The target was 2-amino-4-hydroxy-6-hydroxymethyldihydropteridine pyrophosphokinase from Neisseriaceae.

Target sequence: MNPVYIALGSNLAQPVRQLQSALAALAAHPSVQVAACSSFYRTAPVGYDEQPDFINAVALLQTDLPPPELLRVLQAAEEAAGRVRSFRNAPRTLDLDIIDYGGQVWDTPDLQLPHPRAAERGFVMVPLAEIAPQHRLPSQQQTAAELAAALAGQRVVKLDATLFR

Starting minibinder, 64 residues: MKGLSNKEKLGVLNTLLKENAAKFLKLIKKEPDNDKGLDAILAILDVYQKDYEKYKREYEAEKQ

Folding the sequences together gives this model.
């Protein structure tokens, strides 16, 4: 089983319900275990000042699925959420990304691991630091806690709920 | 779960998590506005997840 950190984000109507549904889909998958979940966090959307705030979280998974196969599982969960939208032209609002797949480095057109922008994003590093403060991404010398502290200028607000509540 | 190792407890809890996650997915598809039913399943998942994380920590501590 490989340890995998994933980022979850949604700004749909009921974004918490969307993240709970996505996590339930992962937990129900026969080849995936959810080993840890962060709290939910509220953040301003990057590059979309007129959009609703995002709800973000990070989860630690355990899986034997290879990275491309796990990516397809995450994409299927995103598509299922998109297909429950009220409008056909509504923007896609559930994002599931692989942050770090067991320290593996991938650089293909369809898959870049570790996620190339994760270390720059408070909405990734703050939740990651909650569940794995001492973790270092393969490309980083600093721990998740140190990177999250350096990103404190980005507004990331912890909520009282966790991923299953 | 008396008499089980931490590894065995993690296996049992994983099965319970999968069963209840599947119940959540089935209910949200059929009755997406049934917040009371959905929250009840989430409460069950929360209990098992917290126990899973506890026994995972204990299992990792055994390896030190």
């Amino acid at each position: 089983m490989n340890p995998v950190y994933i980022a979850l984000g949604s700004n749909l109507a009921q974004p918490v319900r969307q993240l709970q549904s996505a996590l339930a889909a992962l937990a129900a998958h026969p080849s995936v275990q959810v080993a840890a979940c962060s709290s939910f966090y509220r953040t301003a959307p990057v590059g979309y000042d007129e959009q609703p705030d995002f709800i973000n979280a990070v989860a630690l998974l355990q899986t034997d699925l290879p990275p491309p196969e796990l990516l397809r599982v995450l994409q299927a969960a995103e598509e299922a959420a998109g297909r429950v939208r009220s409008f056909r032209n509504a923007p896609r609002t559930l994002d599931l990304d692989i942050i770090d797949y067991g320290g593996q480095v991938w650089d293909t057109p369809d898959l870049q691991l570790p996620h190339p922008r994760a270390a720059e994003r408070g909405f990734v590093m703050v939740p990651l630091a909650e569940i794995a403060p001492q973790h270092r991404l393969p490309s980083q010398q600093q721990t998740a806690a140190e990177l999250a502290a350096a990103l404190a200028g980005q507004r990331v607000v912890k909520l009282d709920a966790t991923l299953f509540r | 779960m008396k008499g089980l190792s931490n590894k065995e407890k993690l296996g049992v809890l994983n099965t319970l998590l999968k069963e209840n996650a599947a119940k959540f997915l089935k209910l949200i598809k059929k009755e997406p506005d049934n917040d009371k039913g959905l929250d009840a399943i989430l409460a069950i998942l929360d209990v098992y997840q917290k126990d899973y994380e506890k026994y995972k920590r204990e299992y990792e501590a055994e390896k030190q």

All structures were predicted, and every binding outcome was computed from their interfaces rather than measured.

The first trial changed binder glutamine 49 to glutamate, and predicted affinity decreased sharply. Gln49, in the second helix, had hydrogen-bonded to the backbone of Val34 in a target strand. Glutamate has a similar shape but carries a charge and lacks the amide's hydrogen-bond donor, which may explain why the variant could not be placed reliably on the target. The starting design remained the incumbent.

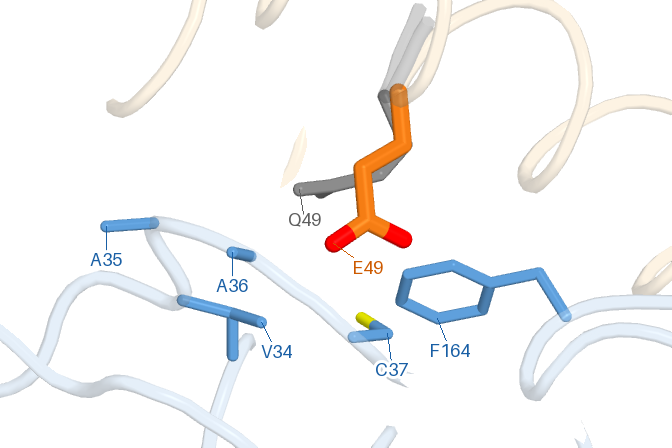
Glutamine 49 (gray) to glutamate (orange), overlaid on the earlier pose, with target Val34, Ala35, Ala36, Cys37 and Phe164 in blue. Throughout, dashed lines are the polar contacts of just the one model drawn; the text follows the consensus of the predictions, so the two can differ.

Trial 2, lysine 56 to phenylalanine, made predicted binding far weaker. Lys56, in the second helix, had only grazed target Ala35, so lost contacts did not explain the drop. The variant had no dependable binding pose and was set aside.

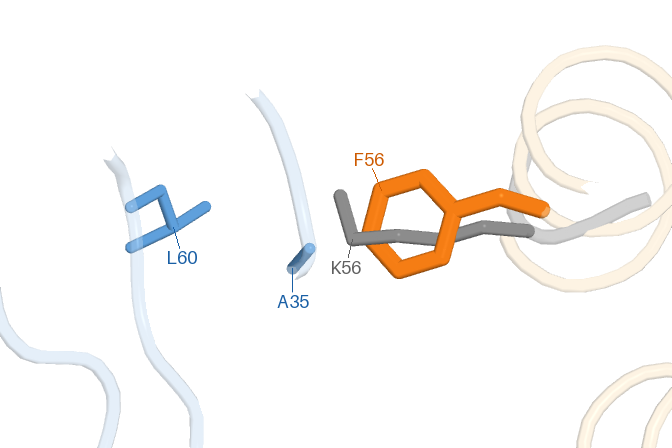
Lysine 56 to phenylalanine, overlaid on the earlier pose near target Ala35 and Leu60.

With glutamine 49 to leucine in trial 3, computed binding went down steeply, and the incumbent stood. No convincing complex emerged. A leucine side chain is uncharged, but it cannot hydrogen-bond to the backbone of target Val34. Taken with the glutamate result, this suggested that the amide of Gln49 itself mattered.

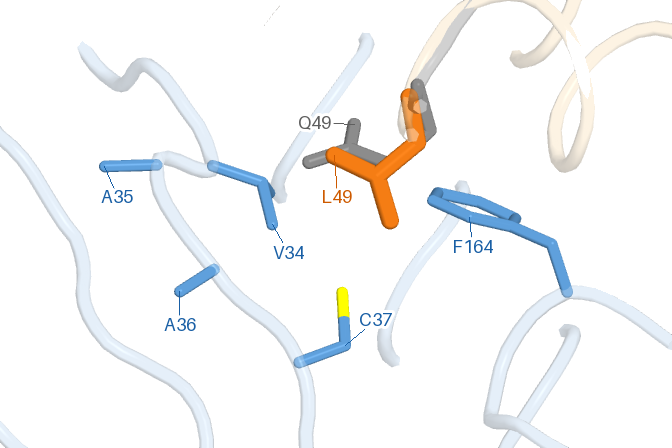
Glutamine 49 to leucine, superposed on the earlier pose beside target Val34 through Cys37 and Phe164.

Trial 4 changed aspartate 39 to alanine, and the variant was predicted to bind much more weakly. Asp39, in the second helix, had formed a salt bridge with target Arg17. Alanine removed the negative charge, and the binder's placement became uncertain, so the starting design may have depended on that pairing. The mutation was dropped.

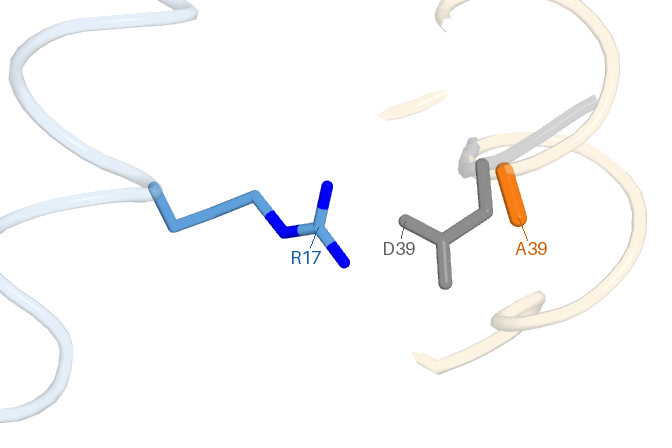
Aspartate 39 to alanine, overlaid on the earlier pose with target Arg17.

Leucine 45 to alanine, in trial 5, decreased predicted affinity and was not kept. Both residues lay against target Phe164 from the second helix, but alanine presumably covered less of the aromatic ring. Binder Gln49 gained a hydrogen bond to the backbone of target Ala35, which did not make up the difference.

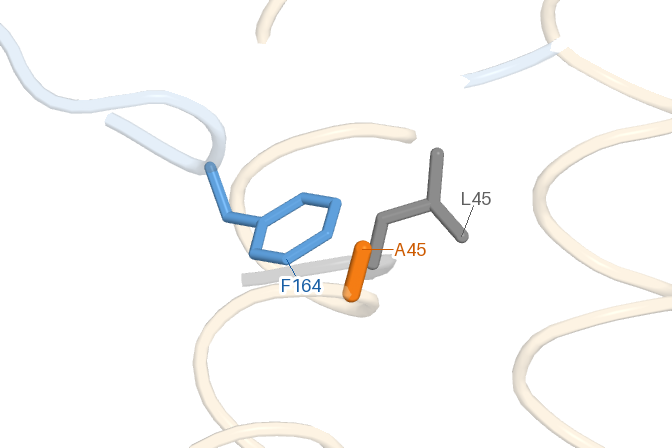
Leucine 45 to alanine beside target Phe164.

In trial 6, alanine 22 to leucine sent computed binding far down, leaving the incumbent in place. Ala22, in the first helix, had been in marginal contact with target Ala28. A larger side chain may have crowded the facing helices, although there was no trustworthy pose in which to check this.

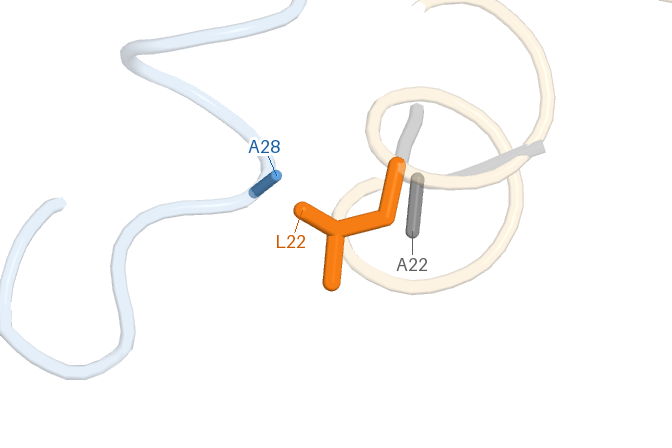
Alanine 22 to leucine, superposed on the earlier pose near target Ala28.

Trial 7 took phenylalanine 24 to serine, and predicted binding was much weaker. The ring of Phe24, in the first helix, had rested on Gln20, Ser21 and Ala24 of a target helix. Small, polar serine probably could not cover that surface, and the variant found no well-defined position on the target. Phe24 was retained.

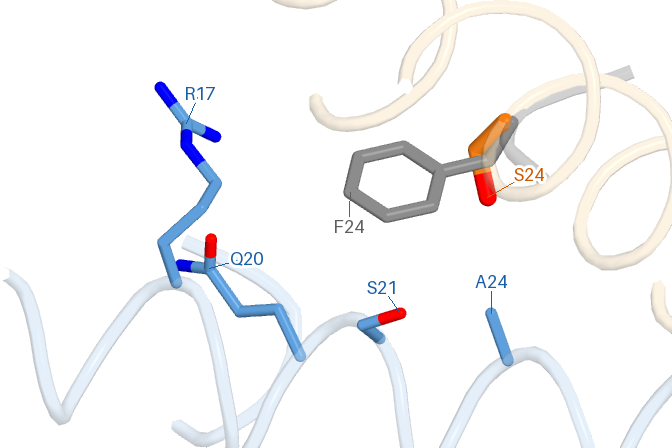
Phenylalanine 24 to serine, overlaid on the earlier pose with target Arg17, Gln20, Ser21 and Ala24.

Trial 8 changed isoleucine 28 to glutamate, and predicted affinity increased. Ile28, late in the first helix, had leaned on target Arg17, whereas Glu28 hydrogen-bonded to target Ser21. A carboxylate seemed better suited than a hydrocarbon to this patch, with its hydroxyl group and nearby positive charge. This variant became the incumbent.

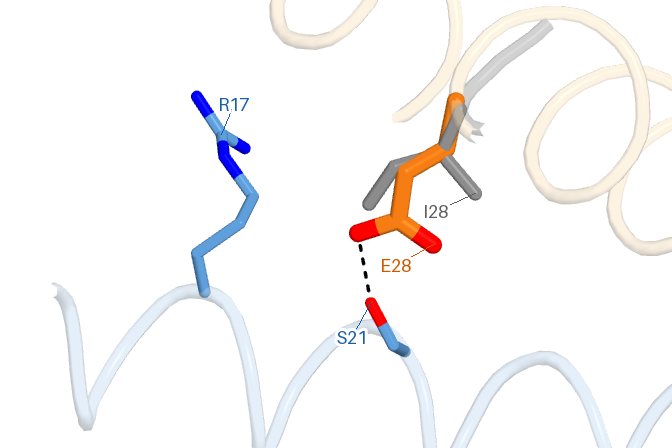
Isoleucine 28 to glutamate with target Arg17 and Ser21.

Lysine 2 to glutamate, in trial 9, left computed binding about level. Neither residue made lasting contact with the target from the binder's N-terminal loop, consistent with the charge reversal having little effect. The mutation was not carried forward.

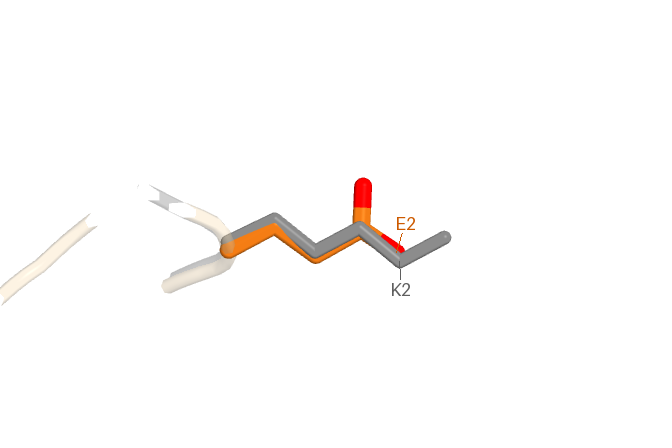
Lysine 2 to glutamate, with no target residue close enough to show.

In trial 10, lysine 56 to phenylalanine was applied to the Glu28 incumbent, and the variant was predicted to bind more tightly. Lys56 had merely brushed target Gln62, while Phe56 settled against Ala35, Leu60 and Gln62 on the target's strands, probably burying nonpolar surface. The same mutation had been strongly unfavorable in trial 2. One reading was that Glu28 steadied the complex enough for the ring to use this site. The design with Glu28 and Phe56 became the incumbent.

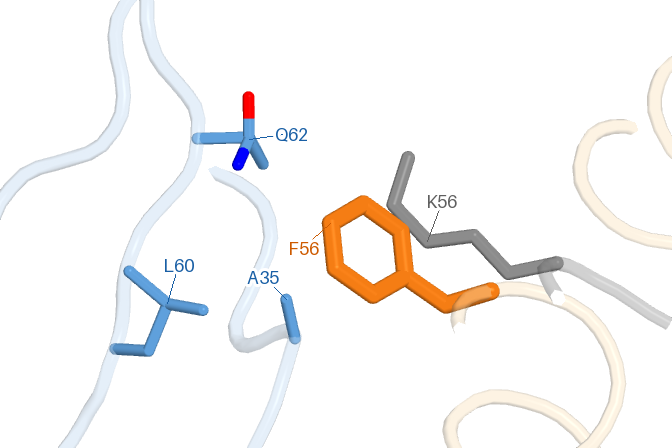
Lysine 56 to phenylalanine with target Ala35, Leu60 and Gln62.

Trial 11, alanine 21 to serine, produced no clear change in predicted affinity. Ser21, in the binder's first helix, sat against target Ala24, Ala27 and Ala28 just as alanine had, presumably because it was nearly as small. Elsewhere, binder Phe56 lost contact with target Leu60 at no evident cost. The incumbent was kept.

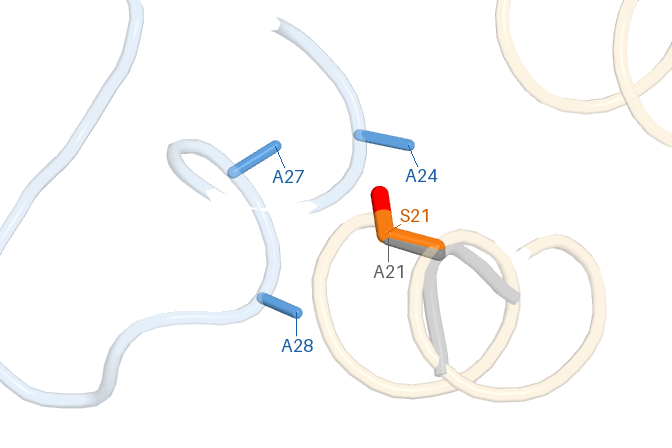
Alanine 21 to serine beside target Ala24, Ala27 and Ala28.

After phenylalanine 24 to tyrosine in trial 12, predicted binding was essentially unchanged, and the incumbent stayed. Tyr24 kept the contact with target Ala24 but not that with target Ser21. Compared with the serine variant, this pointed to a need for a large ring, although the two were tested on different backgrounds.

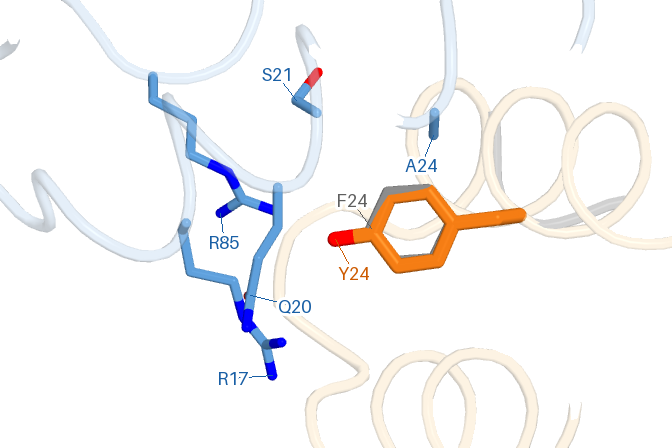
Phenylalanine 24 to tyrosine with target Arg17, Gln20, Ser21, Ala24 and Arg85.

Trial 13 changed tyrosine 52 to phenylalanine, and computed binding held steady. Tyr52, in the second helix, had hydrogen-bonded to target Gln33 in the starting design but lay against target Ala35 in the incumbent. Phe52 touched both, so the hydroxyl appeared dispensable by this stage. Target Arg85 lost the salt bridge to binder Glu28 and the hydrogen bond to the backbone of binder Pro32 that it had in the incumbent. The mutation was not adopted.

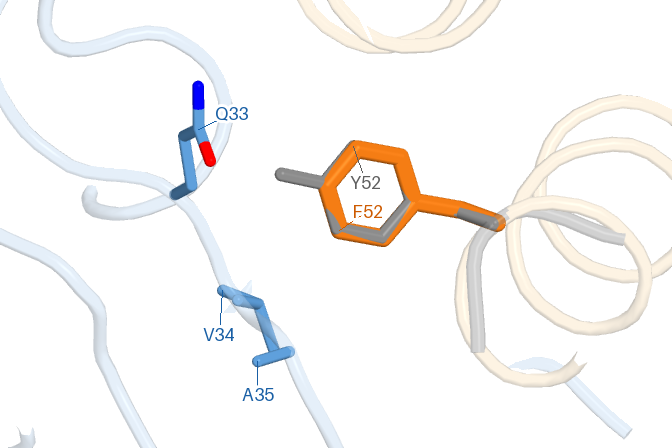
Tyrosine 52 to phenylalanine near target Gln33, Val34 and Ala35.

Alanine 43 to serine, in trial 14, left predicted affinity much as it was. Ala43, in the second helix, had no consistent contact with the target, and Ser43 only just reached target Phe164. The position seemed peripheral, and alanine remained.

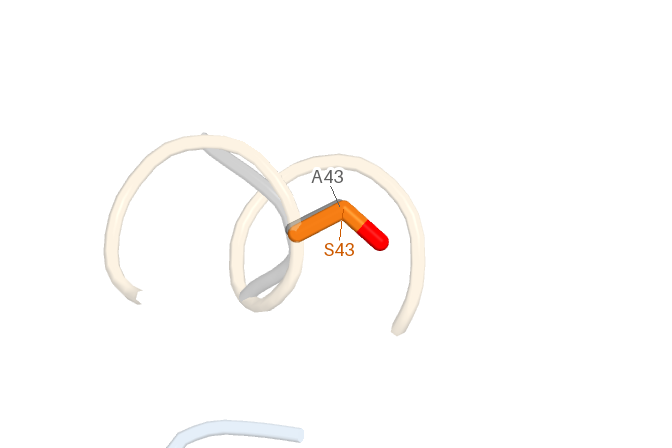
Alanine 43 to serine, with no target residue near enough to be drawn.

In trial 15, alanine 43 to glycine gave a variant predicted to bind about as tightly as the incumbent, which it did not replace. Gly43 skimmed target Phe164, and binder Glu53 no longer rested on target Ala35. Glycine generally destabilizes helices, but no penalty was apparent in this comparison.

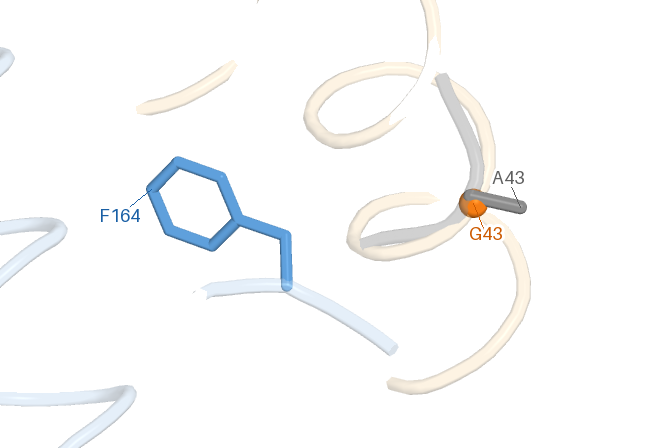
Alanine 43 to glycine with target Phe164.

Trial 16 took glutamate 53 to tryptophan, with little effect on computed binding. Glu53, in the second helix, had contacted target Ala35 and Ala36 and hydrogen-bonded to the backbone of target Cys37. Trp53 instead lay on target Ala36 and Leu60, while binder Gln49 gained packing against target Val34 and a hydrogen bond to the backbone of target Ala35. These gains and losses may have canceled out, and Glu53 was retained.

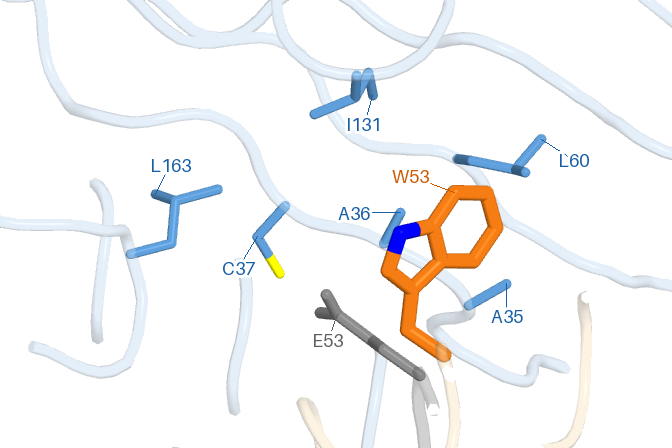
Glutamate 53 to tryptophan among target Ala35, Ala36, Cys37, Leu60, Ile131 and Leu163.

With aspartate 39 to tryptophan in trial 17, predicted binding stayed about the same, and the incumbent was unchanged. The salt bridge to target Arg17 gave way to a glancing contact with target Arg165, and the backbone of binder Pro32 lost its hydrogen bond to target Arg85. The charge at position 39 was therefore not essential here, despite the large drop with alanine in trial 4. Glu28 and Phe56 may have made it less important, but both the background and the substituting residue differed, so the cause was not isolated.

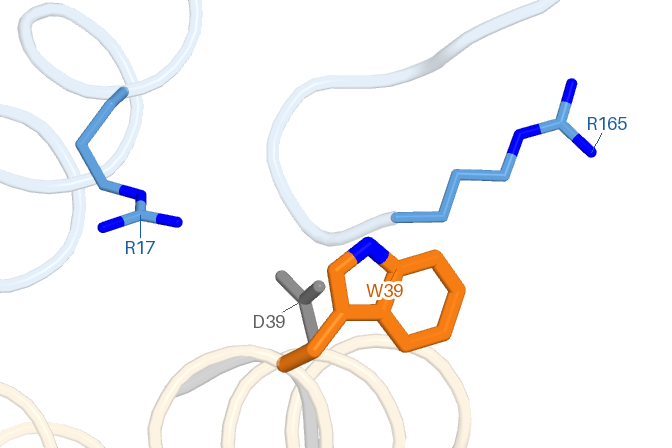
Aspartate 39 to tryptophan with target Arg17 and Arg165.

The best design overall was that of trial 10, which combined isoleucine 28 to glutamate with lysine 56 to phenylalanine. Its predicted binding was far stronger than that of the starting design, and its interface was modelled with confidence.

Final sequence: MKGLSNKEKLGVLNTLLKENAAKFLKLEKKEPDNDKGLDAILAILDVYQKDYEKYFREYEAEKQ

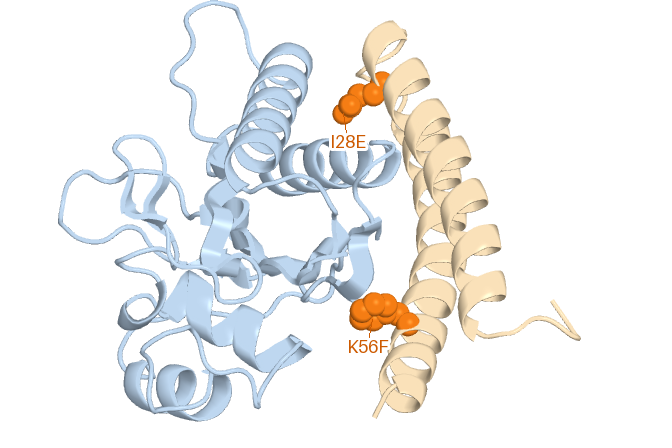
The final complex, with the target in pale blue, the binder in pale orange, and binder Glu28 and Phe56 as orange spheres.

Taken together, the predictions favored a binder that spanned the target helix bearing Arg17 through Ala28 and the neighboring strands. On the binder's first helix, they favored a small residue at position 21 against the target's alanines, an aromatic ring at 24, and glutamate at 28, which in the final model engaged target Ser21, Val84 and Arg85. On the second helix, they favored leucine over alanine at 45 against target Phe164, glutamine at 49 for the backbone of target Val34, and, once Glu28 was present, phenylalanine at 56 over target Ala35, Leu60 and Gln62.

Other contacts persisted but were never tested by mutation. Binder Lys18 hydrogen-bonded to the target backbone at Ala27, His29 and Val32, and binder Leu25 covered target Ala24 and Ala25. Binder Asp35 and Leu38 met target Arg17, while binder Leu42 and Asp46 lay against target Phe164.

The predictions argued against losing the amide at binder position 49, shrinking the side chain at 24 or 45, placing leucine at 22, or placing alanine at 39, all as tested on the starting design. On the later backgrounds, the mutations tried at 2, 43, 52 and 53, like tryptophan at 39, were tolerated but brought no clear predicted gain.